The target was thioredoxin from Rhizopus.

Target sequence: MPGFTVPKDAADLNQILNNNKYVVIDFTATWCGPCRMITPILEQLSAKFENVVFVKVDVDELSDIAQEYAVRAMPTLYFMRDGEKVDDIVGANPGAITTKLQNLVA

Starting minibinder sequence: DILEDMLNSDLTYEDFKEISDRHFPDEGSLRFKLEAAKLYRVAMAMIEEDAKSEEERRKARRARERLREIVRELEEELR

In silico complex, binder last:
């Protein structure tokens, strides 16, 4: 069952981070072409890395979360382990997503 | 799904540009297409590795190889 988890608010996101060892947060926006560009590969990766929860945060709908995480460009991916950010990707960076995901779960 | 469209296409340079324009009508630049081609080549490599049938594996390999060429063609056009 590939797909994204969409938190309702910051408290929901914190609960997801507390309950899942590996989380990738995709900070995105509907008007962002590069954000839509990376969605298919994230969907493929979510099916391959079943132990990682992929979370989608729309920066317009969940602006308080985006501000809390200091997101200044889209797309931004945060790689979270045990509730802590261990890596990130700012922008649509081909080739980095898979490597960082493999490092996250290693 | 853009990956499925590419898997079911001959994926010529013009096919890729048409597919990209259809899925991203607000992103017409060649720079955007170049980044997309690089990213989707990685996606095709994953599909090829995980393929459950020989037919799907061949489609993914072909798309991966075509995207490598498409990247070179886009780089040349951008020069």
């Amino acid at each position: 069952m590939p797909g994204f988890t969409v938190p309702k608010d910051a408290a929901d996101l914190n609960q997801i981070l507390n309950n899942n060892k590996y989380v990738v947060i995709d900070f995105t926006a509907t008007w962002c072409g590069p954000c839509r560009m990376i969605t298919p590969i994230l969907e493929q990766l979510s099916a391959k890395f079943e132990n990682v929860v992929f979370v989608k945060v729309d920066v317009d709908e969940l602006s308080d979360i985006a501000q809390e995480y200091a997101v200044r460009a889209m797309p931004t991916l945060y790689f979270m382990r045990d509730g802590e950010k261990v890596d990130d990707i700012v922008g649509a960076n081909p080739g980095a997503i898979t490597t960082k995901l493999q490092n996250l779960v290693a | 799904d853009i990956l499925e469209d590419m898997l079911n296409s001959d994926l010529t340079y013009e096919d890729f540009k048409e597919i990209s324009d259809r899925h991203f009508p607000d992103e017409g630049s060649l720079r955007f297409k170049l980044e997309a081609a690089k990213l989707y080549r990685v996606a095709m490599a994953m599909i090829e590795e995980d393929a459950k049938s020989e037919e799907e594996r061949r489609k993914a390999r072909r798309a991966r190889e075509r995207l490598r060429e498409i990247v070179r063609e886009l780089e040349e056009e951008l020069r």

All the structures and effects described here were computed, with each design judged at its predicted interface, and none was measured.

## Mutant 1: position 35

The first mutant changed E to K at position 35, in the binder's third helix, and predicted affinity was essentially unchanged. Both side chains lay against target M37, although binder I2 lost touch with target P40. Reversing the charge made little difference, which suggested that charge was not decisive here. The starting design remained the baseline.

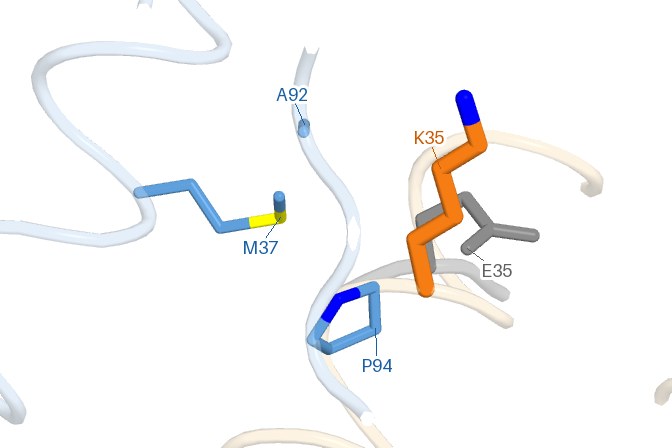
E to K at position 35 beside target M37, A92 and P94, with the old side chain gray, the new one orange and target residues blue. Here and below, any dashes link polar atoms that lie close in one sampled model; the description keeps to bonds found in a majority of the models.

## Mutant 2: position 35 again

Changing E to D at position 35 was favored by the calculation. Aspartate kept the negative charge on a side chain one carbon shorter, and it rested on target M37 just as glutamate had. The contacts therefore did not explain the gain. This mutant became the baseline.

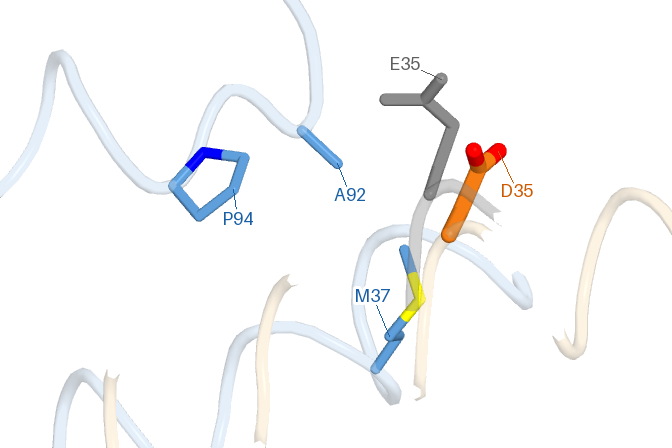
E to D at position 35, with target M37, A92 and P94.

## Mutant 3: positions 26, 27 and 32

Next came D to E at position 26, E to D at position 27 and F to L at position 32. Predicted affinity decreased sharply.

In the binder's loop, E26 preserved the salt bridge to target R36, but the shorter D27 no longer reached target G33. In the third helix, F32 had covered target G33, P34 and M37, whereas leucine only grazed M37. A new backbone hydrogen bond from binder H23 to target R36 evidently did not compensate. The lost packing was a plausible cause, and none of the changes was kept.

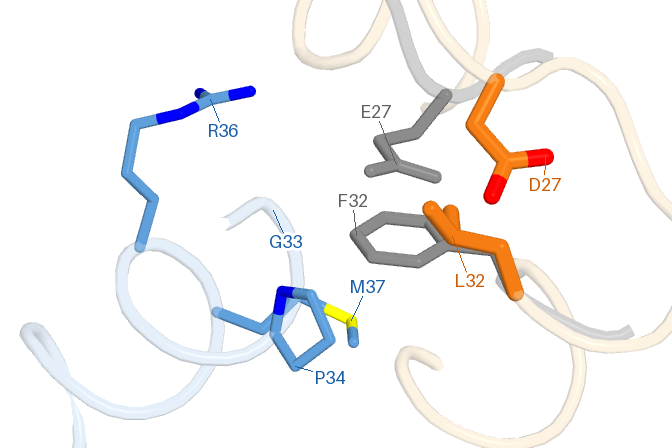
F to L at position 32 and E to D at position 27, with target G33, P34, R36 and M37.

## Mutant 4: positions 2, 26 and 42

With I to Y at position 2, D to A at position 26 and V to S at position 42, the binder was far less likely to bind, by the model. No reliable complex emerged. In the baseline, I2 in the first helix had touched target P40, D26 had paired with target R36, and V42 had met target I41. Losing a charge pair and altering hydrophobic contacts could each have hurt. The baseline stood.

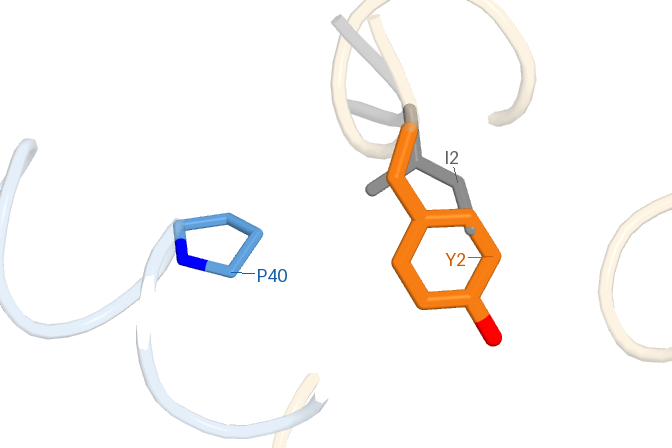
I to Y at position 2, with target P40.

## Mutant 5: position 47

A change from I to S at position 47, late in the third helix, was predicted to boost binding. Isoleucine had simply leaned on target Q44, while serine formed a hydrogen bond with it. Pairing a small hydroxyl group with this polar residue probably helped in this setting. S47 joined D35 in the baseline.

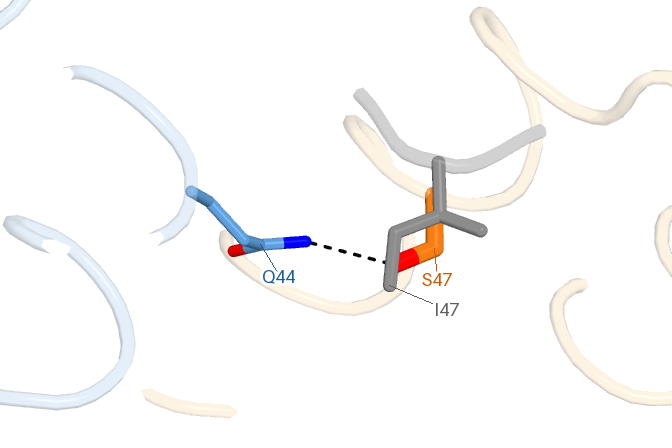
I to S at position 47, with target Q44.

## Mutant 6: positions 46 and 50

This mutant combined M to Q at position 46 with D to K at position 50, and it was strongly disfavored by the calculation. M46 had spanned target I41, Q44 and L45, but the more polar glutamine retained only Q44. D50 had formed a salt bridge with target K48, whereas lysine, carrying the same charge as K48, found no stable partner. Either loss could have mattered, and both changes were dropped.

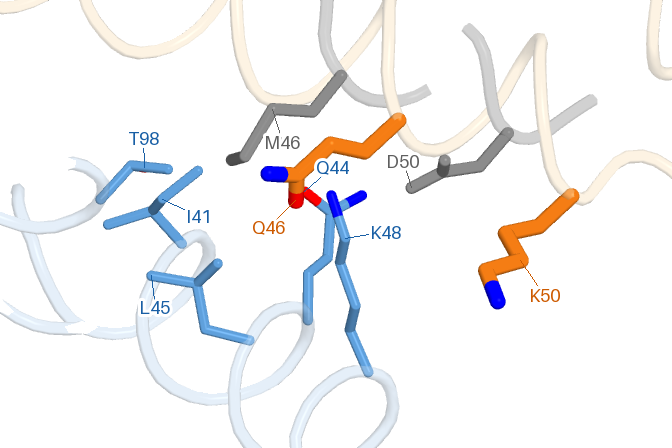
M to Q at position 46 and D to K at position 50, with target I41, Q44, L45, K48 and T98.

## Mutant 7: position 43

After a change from A to K at position 43, predicted affinity was much lower, and the binder could not be placed with confidence. A43 had sat close to the target helix, its backbone hydrogen-bonded to target Q44. A long, charged side chain probably could not fit where a methyl group had been. Alanine stayed.

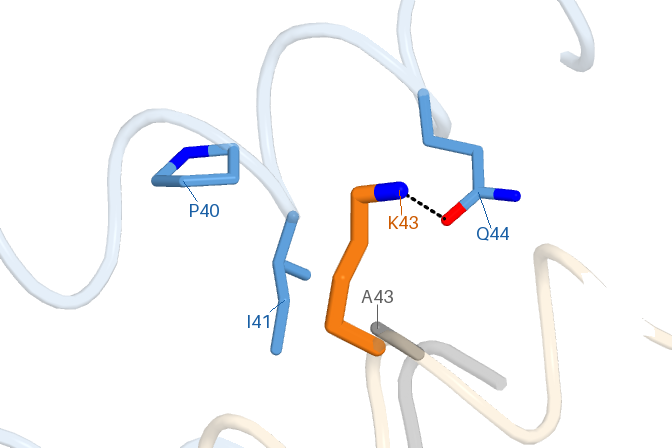
A to K at position 43, with target P40, I41 and Q44.

## Mutant 8: positions 27, 39 and 47

Here the changes were E to F at position 27, L to I at position 39 and S to I at position 47. Predicted affinity increased.

E27 had touched target G33 and hydrogen-bonded to its backbone. Phenylalanine gave up that bond but spread across target W31, G33 and R36, a surface plausibly suited to a flat ring. I39 kept target M37 and P94 while releasing I38 and I41, and I47 returned to packing against target Q44 without a hydrogen bond.

Elsewhere, binder Y40 gained target I41 and binder M46 gained target P94, while binder F24, F32 and A43 each gave up some contact. The wider reach of F27 was an appealing explanation, but its share was not isolated. All three changes entered the baseline.

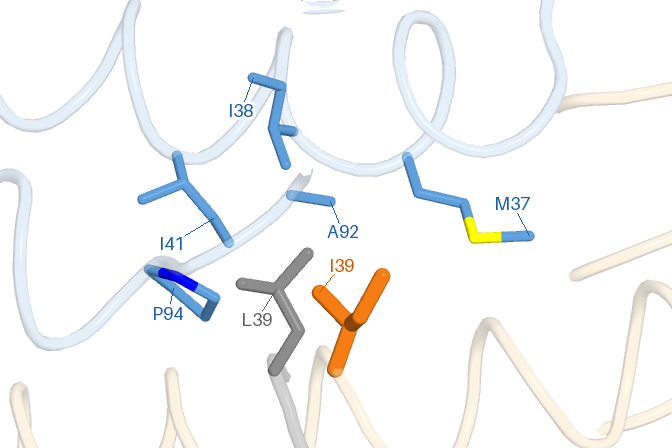
L to I at position 39, with target M37, I38, I41, A92 and P94.

## Mutant 9: positions 27, 40 and 46

Together, F to S at position 27, Y to E at position 40 and M to F at position 46 were predicted to diminish binding greatly. The model found no dependable arrangement. The changes removed the ring lying on target W31, G33 and R36, replaced the tyrosine over target M37 and I41 with a charge, and put a rigid ring where methionine had met target P94. Their effects could not be separated, and the baseline held.

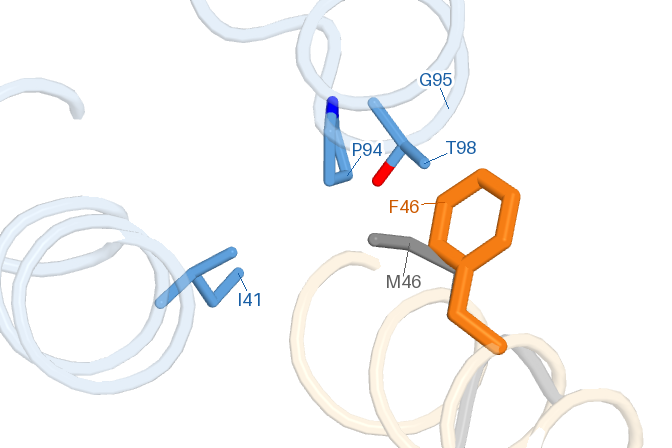
M to F at position 46, laid onto the baseline's pose, with target I41, P94, G95 and T98.

## Mutant 10: positions 27 and 32

The calculation strongly disfavored F to E at position 27 paired with F to M at position 32. E27 only brushed target G33 and R36 and missed W31. M32 held target M37 but lost G33. Packing also shifted along the third helix, with both gains and losses. Glycine has no side chain, so large rings may have been especially good at covering the surface around G33. Both phenylalanines were retained.

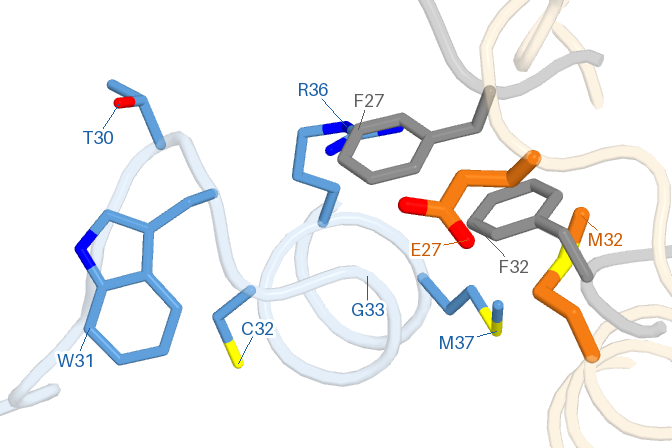
F to E at position 27 and F to M at position 32, with target T30, W31, C32, G33, R36 and M37.

## Mutant 11: position 32

On its own, F to Q at position 32 left the design less likely to bind, by the model. Glutamine lost target G33 and scarcely reached M37. Binder D35 and M46 also lost their contacts, although F24 and I39 picked up others. This single change showed that F32 mattered to the prediction, probably through the breadth of its ring. It was not adopted.

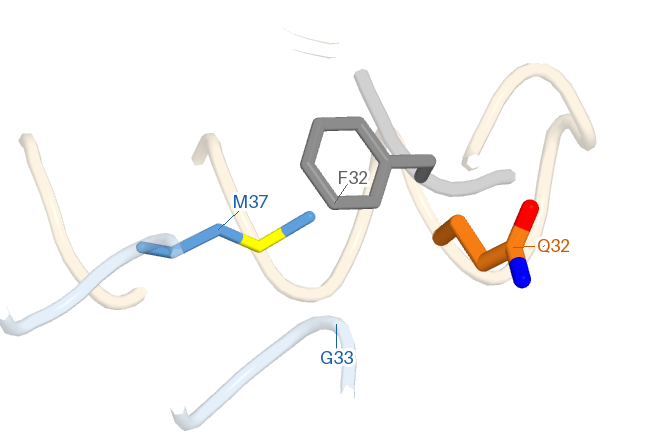
F to Q at position 32, with target G33 and M37.

## Mutant 12: position 39

Predicted affinity was lower with I to A at position 39. Alanine still touched target M37 and P94, but binder M46 slipped off P94, while binder F24 and D50 gained contacts. Keeping the same neighbors was not enough, perhaps because a methyl group filled this hydrophobic space less well. I39 remained in the baseline.

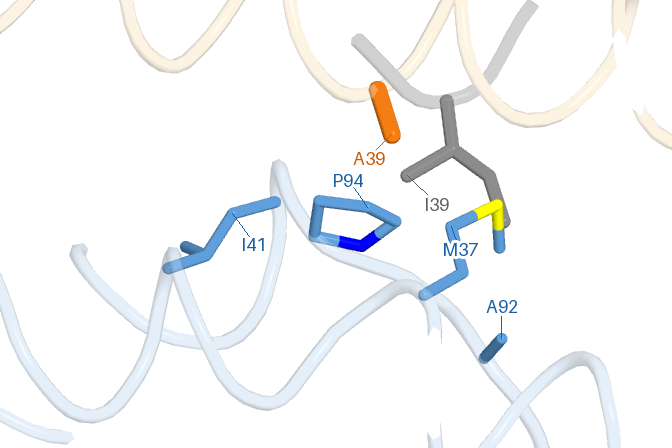
I to A at position 39, with target M37, I41, A92 and P94.

## Mutant 13: positions 26, 35 and 40

This mutant carried D to Y at position 26, D to S at position 35 and Y to H at position 40, and predicted affinity decreased steeply. There was no trustworthy structure to inspect. Tyrosine could not have supplied the charge that D26 offered target R36, and histidine may have been too short to copy the hydrogen bond from Y40 to the backbone of target M37. D35 had also rested on M37, so the cause remained open. The baseline was kept.

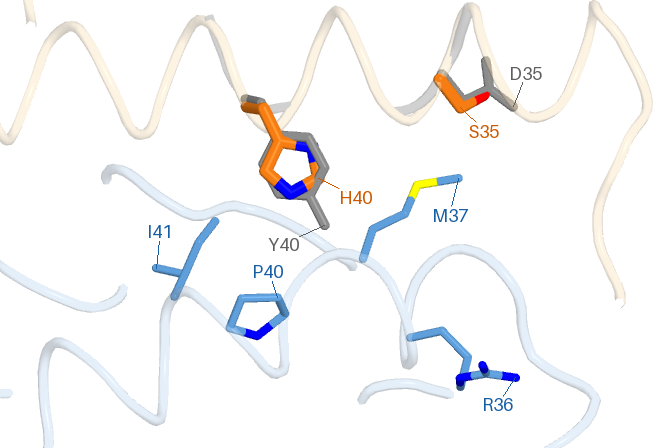
Y to H at position 40 and D to S at position 35, laid onto the baseline's pose, with target R36, M37, P40 and I41.

## Mutant 14: positions 35 and 40

Combining D to M at position 35 with Y to F at position 40 was predicted to diminish binding substantially. M35 added target P34 to the existing M37 contact. F40 stayed on target M37 and traded I41 for P40, but without a hydroxyl it lost the hydrogen bond to the M37 backbone. Binder M46 also left target P94, while D50 reached K48. The missing hydrogen bond was a likely contributor, though it was not tested alone. Neither change went forward.

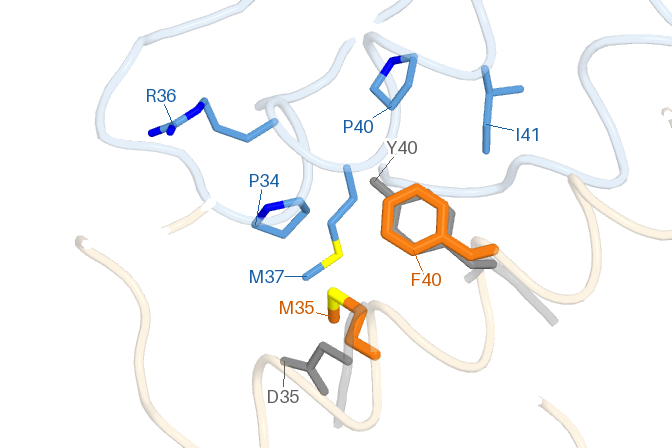
Y to F at position 40 and D to M at position 35, with target P34, R36, M37, P40 and I41.

## Mutant 15: positions 24 and 27

F to Q at position 24 and F to M at position 27 made the design much less likely to bind, by the model, and left its placement uncertain. Both loop rings had lain against target R36, with F27 also covering W31 and G33. Aromatic faces often pack well against arginine, and flexible replacements may have lost that support. The baseline was unchanged.

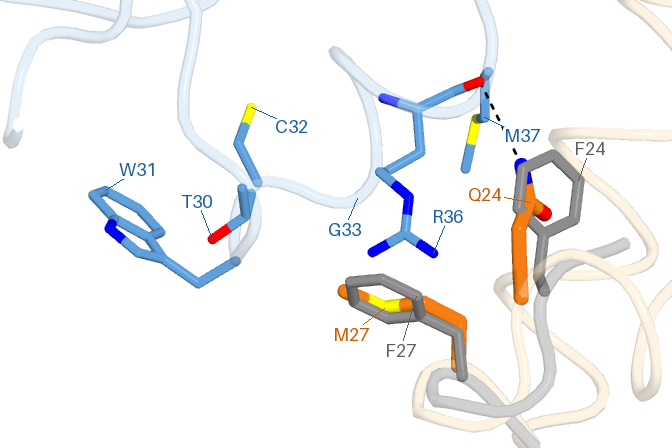
F to M at position 27 and F to Q at position 24, with target T30, W31, C32, G33, R36 and M37.

## Mutant 16: positions 1 and 35

With D to S at position 1 and D to E at position 35, predicted affinity was higher. Neither residue at position 1 made lasting contact with the target, and E35 rested on target M37 as D35 had. Binder Y40 additionally reached target P40.

Since the opposite change at position 35 had been favored earlier, either the preference depended on the surrounding design or S1 helped indirectly. The contacts did not settle this. Both changes were carried into the baseline.

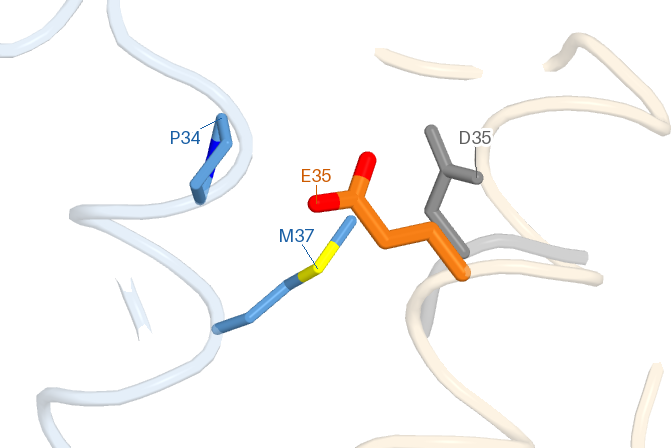
D to E at position 35, with target P34 and M37.

## Mutant 17: position 32

Changing F to I at position 32 was heavily disfavored by the calculation. Isoleucine kept target M37 but lost G33. Binder E35 also came off M37, while F24 moved onto it. Hydrophobicity alone thus seemed insufficient: like leucine, methionine and glutamine, isoleucine failed to cover G33. F32 stayed.

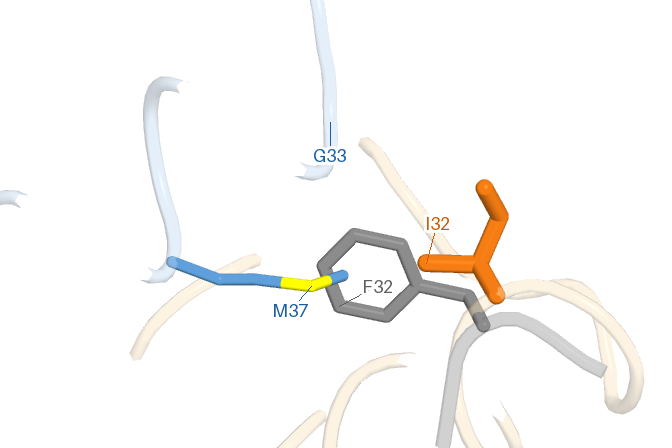
F to I at position 32, with target G33 and M37.

## Mutant 18: positions 3, 26 and 27

The changes L to V at position 3, D to P at position 26 and F to L at position 27 brought a large decrease in predicted affinity. L3 had fitted against target P40, I41 and Q44, while the shorter valine merely skimmed P40 and Q44. Proline lost the salt bridge to target R36, and L27 missed target W31 and hardly met G33 and R36.

Binder Y40 and M46 also lost contacts. Gains at binder F24 and P25, the latter a backbone hydrogen bond to target R36, apparently could not offset this widespread loosening. The baseline stood.

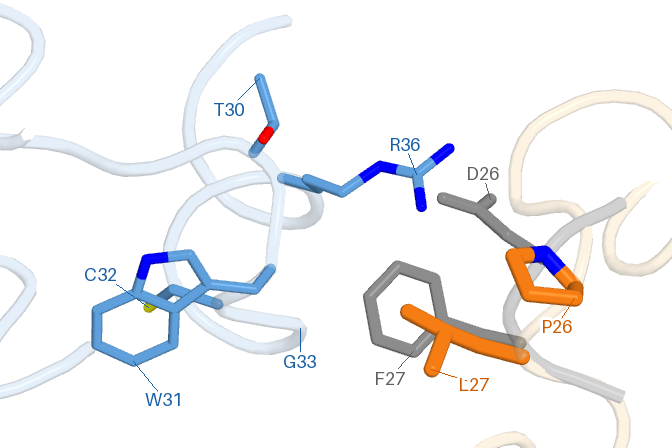
F to L at position 27 and D to P at position 26, with target T30, W31, C32, G33 and R36.

## The resulting design

The best design overall was mutant 16, with a confidently modelled interface and a predicted affinity far higher than at the start. It differed from the starting binder by D to S at position 1, E to F at position 27 and L to I at position 39. Positions 35 and 47 had returned to their original residues.

Final sequence: SILEDMLNSDLTYEDFKEISDRHFPDFGSLRFKLEAAKIYRVAMAMIEEDAKSEEERRKARRARERLREIVRELEEELR

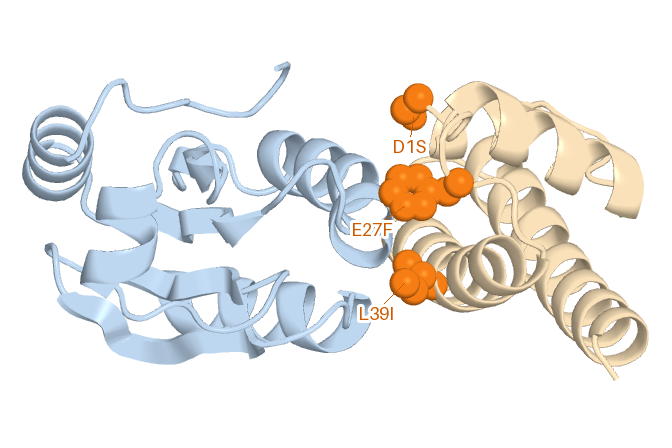
The whole final complex, with the target pale blue, the binder pale orange and side chains that differ from the start as orange spheres.

For this target, the predictions favored aromatic cover around W31, G33, R36 and M37, supplied by binder F24, F27 and F32. The evidence was clearest for F32, where single changes were disfavored. They also favored a substantial hydrophobic side chain at binder position 39, against target M37, and a small one at position 43, against target I41.

The favored designs kept binder Y40, with its ring packing and hydrogen bond to the target M37 backbone, and the acidic D26 and D50 opposite target R36 and K48. Binder L3 and M46 added hydrophobic packing, the former on target P40 and I41, the latter on L45 and P94. These residues were changed only in combinations, so their individual importance was less certain. Binder positions 35 and 47 allowed more variety.

Above all, the predictions argued against replacing the binder's rings near target G33, shrinking position 39 or putting a long, charged side chain at position 43, and more tentatively against giving up the Y40 hydroxyl or the acidic partners of target R36 and K48.